# An antibody Fv against an acidic face of a cupin protein

The chemical problem is a surface that mixes carboxylates with small side chains. An acidic loop lies beside strands of alanine, valine and threonine, so a binder has to cover modest nonpolar patches while satisfying any charged or backbone groups it takes away from water. The target is a cupin type-2 domain-containing protein from Actinomycetes, possibly a single domain of it.

Target sequence: MTETPRRVADSTDFARVPPASGSAWRLDSPARDLDANIIALTPGDTIDRHNGPALDVLIHVISGSGVLATDDEDIALSPGAIVWLPRRTPRAFTACEHGLSYLSVHQRKPGLSIGIAPPQ

Starting Fv: VH: QVQLVQSGAEVKKPGASVKVSCKASGYTKRILSTNWVRQAPGQGLEWIGWIFRIVDDTKYNEKFKGRVTMTRDTSISTAYMELSRLRSDDTAVYYCATTERYHPWLLLYWGQGTLVTVSS VL: DIQMTQSPSSLSASVGDRVTITCKASQNIDNRLAWFQQKPGKAPKALIYSASSLLSGVPSRFSGSGSGTDFTLTISSLQPEDFATYYCQQLRSDSITFGQGTKLEIK

In silico complex, binder last:
Amino acid sequence: MTETPRRVADSTDFARVPPASGSAWRLDSPARDLDANIIALTPGDTIDRHNGPALDVLIHVISGSGVLATDDEDIALSPGAIVWLPRRTPRAFTACEHGLSYLSVHQRKPGLSIGIAPPQ
Amino acid sequence: QVQLVQSGAEVKKPGASVKVSCKASGYTKRILSTNWVRQAPGQGLEWIGWIFRIVDDTKYNEKFKGRVTMTRDTSISTAYMELSRLRSDDTAVYYCATTERYHPWLLLYWGQGTLVTVSS
Amino acid sequence: DIQMTQSPSSLSASVGDRVTITCKASQNIDNRLAWFQQKPGKAPKALIYSASSLLSGVPSRFSGSGSGTDFTLTISSLQPEDFATYYCQQLRSDSITFGQGTKLEIK
Repeated sequence: MTETPRRVADSTDFARVPPASGSAWRLDSPARDLDANIIALTPGDTIDRHNGPALDVLIHVISGSGVLATDDEDIALSPGAIVWLPRRTPRAFTACEHGLSYLSVHQRKPGLSIGIAPPQ
Repeated sequence: QVQLVQSGAEVKKPGASVKVSCKASGYTKRILSTNWVRQAPGQGLEWIGWIFRIVDDTKYNEKFKGRVTMTRDTSISTAYMELSRLRSDDTAVYYCATTERYHPWLLLYWGQGTLVTVSS
Repeated sequence: DIQMTQSPSSLSASVGDRVTITCKASQNIDNRLAWFQQKPGKAPKALIYSASSLLSGVPSRFSGSGSGTDFTLTISSLQPEDFATYYCQQLRSDSITFGQGTKLEIK
């Protein structure tokens, strides 16, 4: 393998209200064992309740604010928050009036598909 | 289940202010936001604004901006709406209504309403 | 803001009748629509969300349909307790808007 260490993104590029909801950035290293996305939600937009993947997910809030709803307790999202989501945990996101952007990271396993689209 | 109990009816003169309270009981941790909606006699429903439970975020209908303030006291599960510079056409029943975590814009639970009468 | 227009404004019907009420959105809201019932002197009560999903405890004679901009509430066999005013609410935008209401009266 000829992969070398490199800077792949700068989170400060995602510090403003996003122009559209969706995956704003994705890690695309060919020989990776992590999947990572920066997900953006415009003000008031939501990701409906869905079951999480069969993998644990780590989330880091970059900008904006919102609420992460779970079947247990809701979690306030603000810049700098780090949230661990155990595998298969149901979750929903609501972006507040200034929108929400967060980094999502999980293990990459062959043949496992995880929907990280904004409603996910 | 969430139950909402509002403060009692008020009679005010033009130019005064009114502050209506909305106390939640039951599964209050499932509340995402508290909305305020009014209904003038014989008229339809008019949204005033919302406040989130666990994040410091609000949104007001533009018609009421500058005259309305929404606050909350999470220690007693109570939301407040204050409307200033009252006019006779502010006479209405004022409802609080809450959304829950998985239906962020659905006004699912409603208080009994508070009649505010503005007369000279 | 998304404007919601209900039709008709009022409707007279008899117990046992089938009734339809329509709601039109000023823009596409997918299936993000709720229906409410309000009886005189009472707060509104949610009946249906996501255009067609009944809330718990709502009688099966209530049904909802539609998507995009055009939506319908149907009561398949009117009961005495169904005489009320009905409102739609869009669930697409965090700027909450309602239809103007449809008053359903006994003929």

Every structure and binding effect here is predicted by computer, and none is measured. Numbering runs sequentially along each chain rather than following an antibody scheme. Binder residues are marked VH or VL, and each step makes one swap in the parent, the best design so far.

## The acidic loop and the charged rim

Step 1 is VH R53N, in CDR-H2, where the arginine forms a salt bridge with target Asp74. The predicted consequence is that binding worsens. The variant has no reliable placement on the target, so its contacts cannot be read. Losing a positive charge beside an acidic stretch is a plausible cause, and the parent stays.

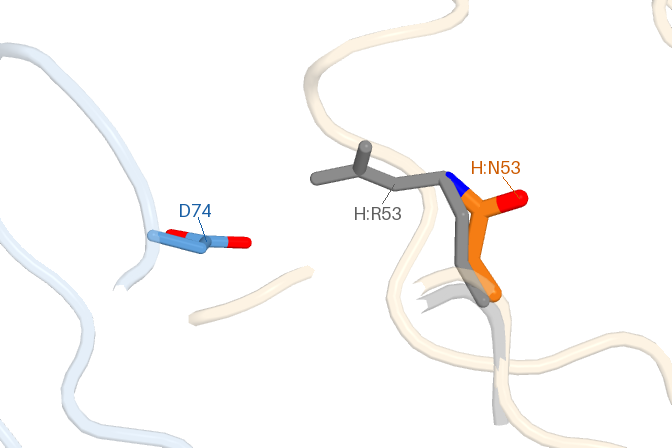
VH R53N beside target Asp74, with the old side chain gray, the new one orange and target residues blue. Dashes in these pictures mark polar contacts in a single prediction; a bond that most other predictions lack is treated as absent in the text.

Step 2 is VL R92H, at a CDR-L3 arginine that only grazes target Asp45. The Fv is predicted to bind about as readily as before. The histidine makes no lasting contact, and the bridge from VH Arg53 to target Asp74 also drops out. So faint a contact apparently leaves little to lose. The swap is not kept.

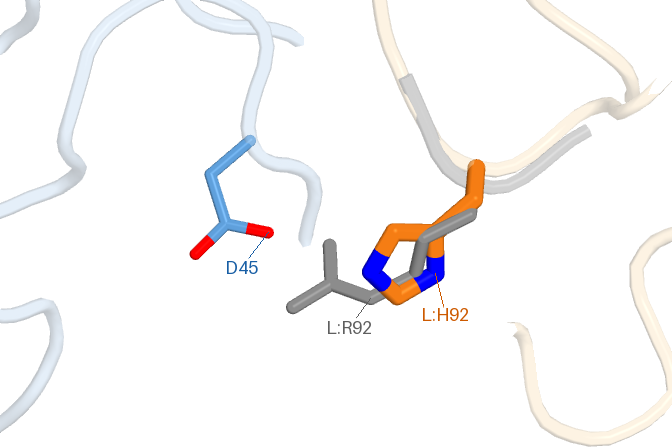
VL R92H with target Asp45.

Step 3 is VH Y102R, in CDR-H3. The tyrosine lies against target Arg49, Ala69 and Ala92, and hydrogen-bonds to the backbone of Thr70 and Asp71 and to the Asp71 side chain. With arginine in place, the modelled engagement is far worse than the parent's. No dependable complex emerges, and the swap is dropped. A flexible cation probably replaces the ring poorly, especially next to target Arg49.

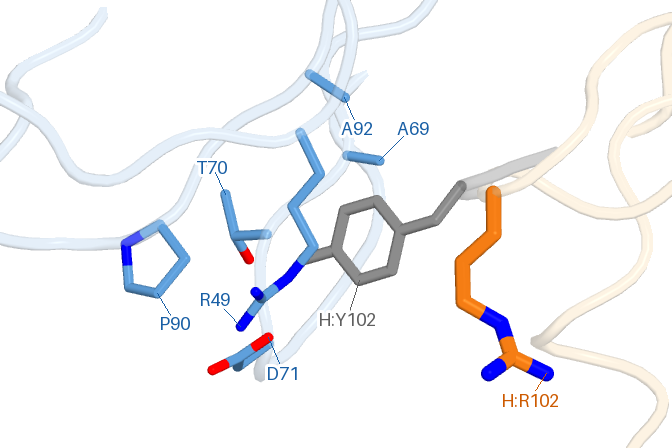
VH Y102R among target Arg49, Ala69, Thr70, Asp71, Pro90 and Ala92.

Step 4 is VH K29R, at a CDR-H1 lysine that rests on target Glu73 and pairs with its charge. Under this swap, predicted affinity hardly moves. The arginine merely brushes target Glu73 and Asp74, which suggests that this particular salt bridge contributes little. The parent keeps its lysine.

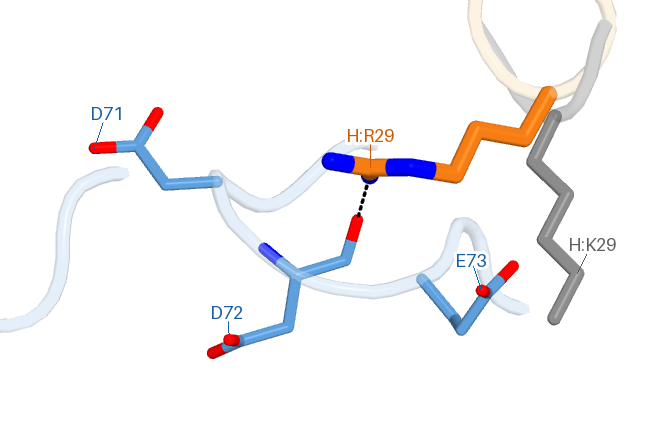
VH K29R near target Asp71, Asp72 and Glu73.

## Nonpolar and aromatic contacts of CDR-H2 and CDR-H3

Step 5 is VH I54F. This CDR-H2 isoleucine sits against target Val67, Asp74, Ile75 and Ala76. The computed result is that binding worsens. The model cannot settle on a bound arrangement, and isoleucine stays. A larger, flat ring may not fit where the branched side chain nestles against the strands.

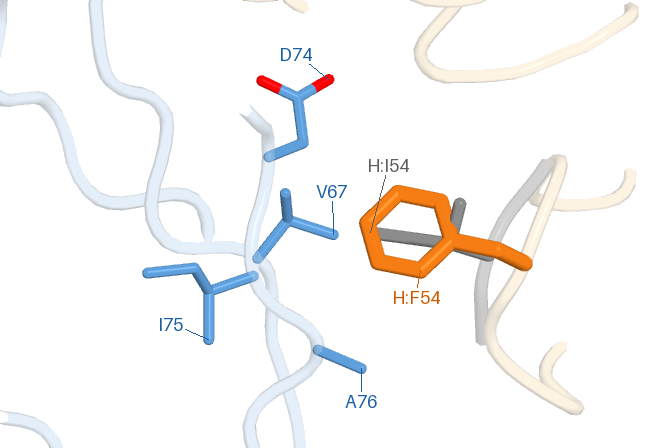
VH I54F with target Val67, Asp74, Ile75 and Ala76.

Step 6 is VH W105F, in CDR-H3. The tryptophan covers target Gly44 and Thr94 and hydrogen-bonds to the Gly44 backbone. The Fv is now expected to bind far less readily. Its position on the target becomes uncertain, and the swap is discarded. Phenylalanine lacks both the indole NH and some of the ring area, and either loss could be responsible.

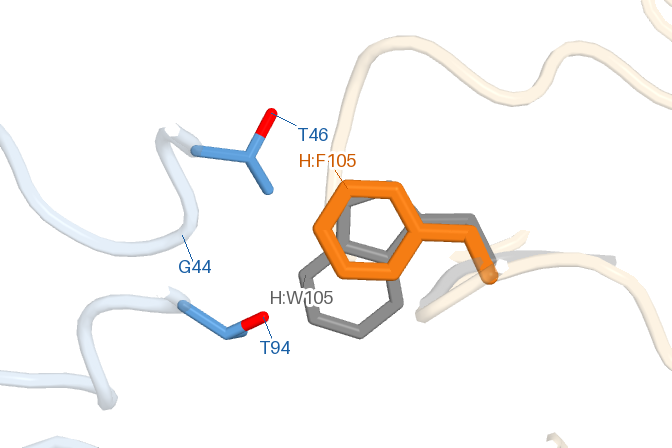
VH W105F with target Gly44, Thr46 and Thr94.

Step 7, VH Y102D, returns to the tyrosine that lies on target Arg49, Ala69 and Ala92 and bonds to Thr70 and Asp71. With aspartate there, predicted engagement falls far below the parent's. No trustworthy complex is found, and tyrosine stays. Aspartate probably leaves the alanines uncovered and brings negative charge toward target Asp71. Since both charges fare badly here, the missing ring is a likely common cause.

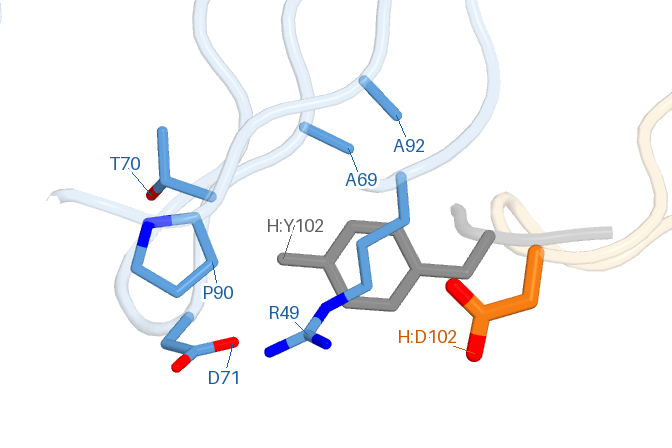
VH Y102D among target Arg49, Ala69, Thr70, Asp71, Pro90 and Ala92.

Step 8 is VH F52H, at a CDR-H2 ring that leans on target Thr94 and Cys96. Computed affinity moves sharply downward. The variant has no well-defined binding mode and is set aside. A smaller, more polar ring presumably makes a poorer cover for this patch.

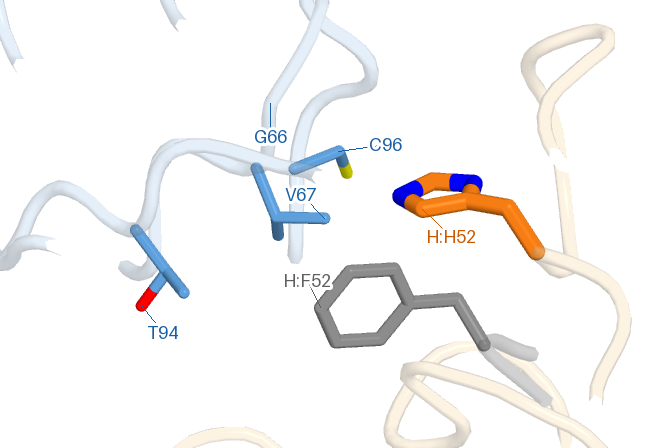
VH F52H with target Gly66, Val67, Thr94 and Cys96.

## Beside target Asp74, Val67 and Asp48

Step 9, VH R53K, revisits the arginine paired with target Asp74. In the prediction, binding holds about level. The lysine has no persistent partner, and VH Lys29 loses its bridge to target Glu73. Read together with the asparagine variant, this suggests that positive charge here matters more than a fixed ion pair. The parent is unchanged.

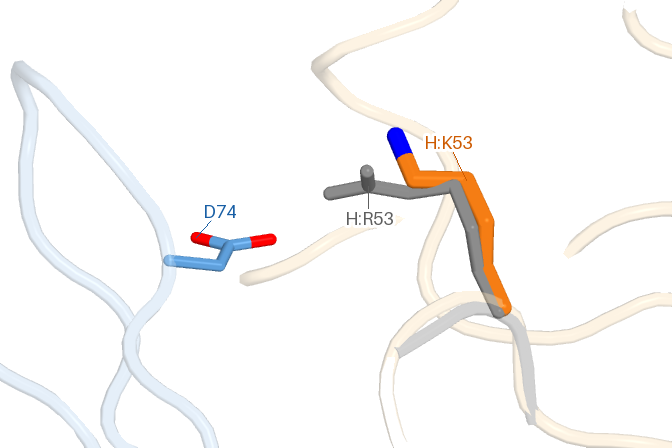
VH R53K beside target Asp74.

Step 10 is VH L32Q, at a CDR-H1 leucine that touches target Val67 and Thr94. The Fv is predicted to bind more readily, and this variant becomes the parent. The glutamine keeps only the Val67 contact, while VH Arg53 loses its bridge to target Asp74 and VH Arg101 leaves target Ala69. These losses do not explain the gain, though an amide may suit the border of an acidic patch better than leucine does.

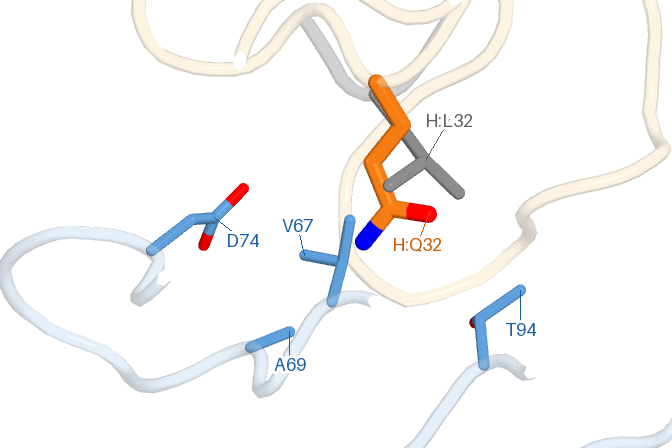
VH L32Q with target Val67, Ala69, Asp74 and Thr94.

Step 11 is VL R32K, in CDR-L1. In the current parent, this arginine hydrogen-bonds to target Thr46 and forms a salt bridge with Asp48. With lysine in place, modelled engagement is better than the parent's, and the swap is carried forward. The Asp48 bridge survives, but the Thr46 bond goes, as does the contact of VH Gln32 with target Val67. The charge pair seems to be the useful part, though why lysine does better is unclear.

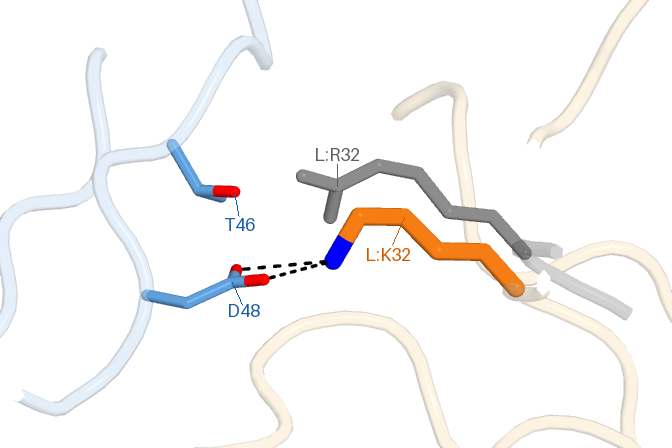
VL R32K with target Thr46 and Asp48.

## CDR-H2 and CDR-L3 behind the contact surface

Step 12 is VH D56P, at a CDR-H2 aspartate with no regular contact with the target. Predicted affinity moves upward, giving a new parent. The proline makes no regular contact either, but neighboring VH Asp57 gains a hydrogen bond to target Ser65. Proline may steady the loop, and removing a negative charge may also help against this acidic face.

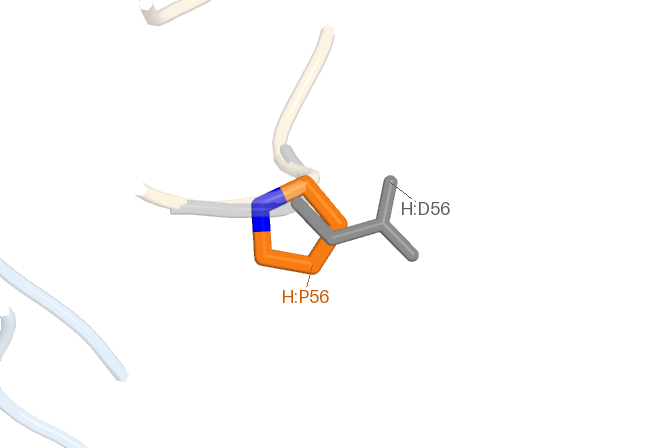
VH D56P, with no target residue close enough to be drawn.

Step 13 is VL L91E, at a CDR-L3 leucine that has no stable partner on the target. By computation, binding improves, and the swap joins the parent. The glutamate also stays clear of the target. Elsewhere, VH Arg53 regains its bridge to target Asp74, and VH Lys59 loses its bridge to target Glu97. The effect is probably indirect, and the contacts do not account for it.

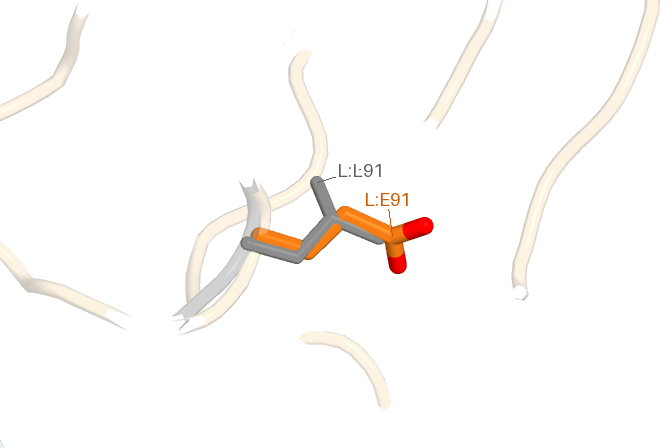
VL L91E, with no target residue near enough to appear.

## The CDR-H3 loop

Step 14 is VH Y102F. The tyrosine now lies against target Arg49, Ala69, Thr70 and Ala92, with its hydrogen bonds to Thr70 and Asp71 intact. The Fv is predicted to bind less readily, so the parent stays. Phenylalanine keeps the ring contacts but loses the hydrogen bonds, and the bridge from VH Arg53 to target Asp74 lapses. The loss is milder than with either charged residue, though against a different parent, which suggests that ring and hydroxyl both contribute.

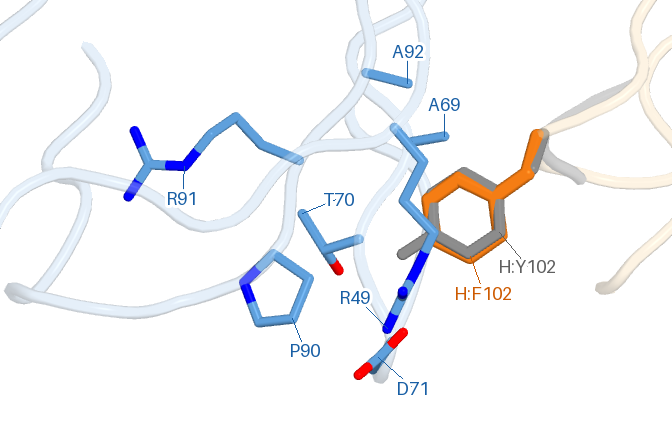
VH Y102F among target Arg49, Ala69, Thr70, Asp71, Pro90, Arg91 and Ala92.

Step 15 is VH P104Y, at a proline resting on target Thr94. With tyrosine in place, computed engagement is far worse than the parent's. The new ring reaches target Thr46 and Phe93 as well as Thr94, yet the swap is not kept. Its bulk, or the loss of proline's backbone restraint, may disturb the loop that holds VH Tyr102 and Trp105.

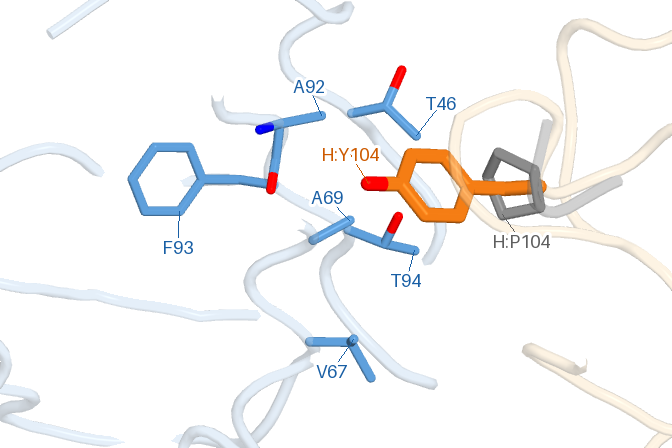
VH P104Y with target Thr46, Val67, Ala69, Ala92, Phe93 and Thr94.

## The resulting interface

The best design overall comes from step 13 and carries VH L32Q, VH D56P, VL R32K and VL L91E. Its predicted binding is far better than that of the starting Fv, and its interface is modelled with confidence. In that model, VH Gln32 hydrogen-bonds to target Asp74, and VL Arg92 pairs with target Asp45.

Final Fv: VH: QVQLVQSGAEVKKPGASVKVSCKASGYTKRIQSTNWVRQAPGQGLEWIGWIFRIVPDTKYNEKFKGRVTMTRDTSISTAYMELSRLRSDDTAVYYCATTERYHPWLLLYWGQGTLVTVSS VL: DIQMTQSPSSLSASVGDRVTITCKASQNIDNKLAWFQQKPGKAPKALIYSASSLLSGVPSRFSGSGSGTDFTLTISSLQPEDFATYYCQQERSDSITFGQGTKLEIK

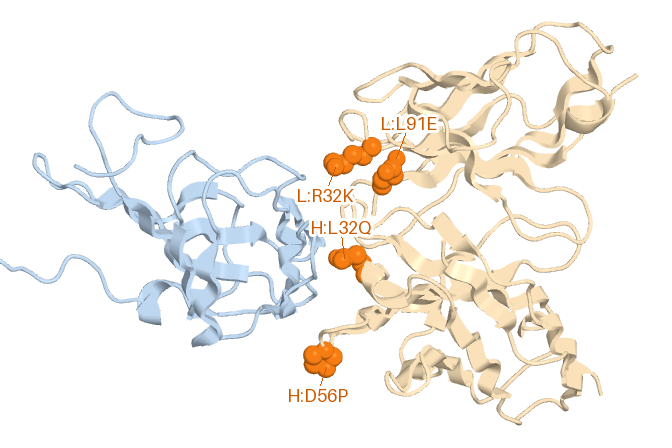
The whole final complex, with the target pale blue, the binder pale orange and side chains that differ from the start as orange spheres.

## What this target wants

The predictions favor a core of closely fitted rings. VH 102 wants tyrosine, with its ring on target Arg49, Ala69 and Ala92 and hydrogen bonds to Thr70 and Asp71. VH 105 wants tryptophan over target Gly44, and VH 52 wants phenylalanine against target Val67, Thr94 and Cys96. Compact side chains complete the fit, with isoleucine at VH 54 and proline at VH 104.

Around that core, the models favor cations and polar groups facing the target's acids: arginine or lysine at VH 53, glutamine at VH 32 and lysine at VL 32. VH Arg101 bonds to the backbone of target Thr70 through Asp72 and pairs with Asp74, although no swap tests it. Proline at VH 56 and glutamate at VL 91 are favored without direct contact.

The predictions argue against charge at VH 102, loss of its hydroxyl, smaller rings at VH 52 or 105, aromatic bulk at VH 54 or 104, and a neutral asparagine at VH 53. On this surface, touching more of the target does not by itself improve predicted binding.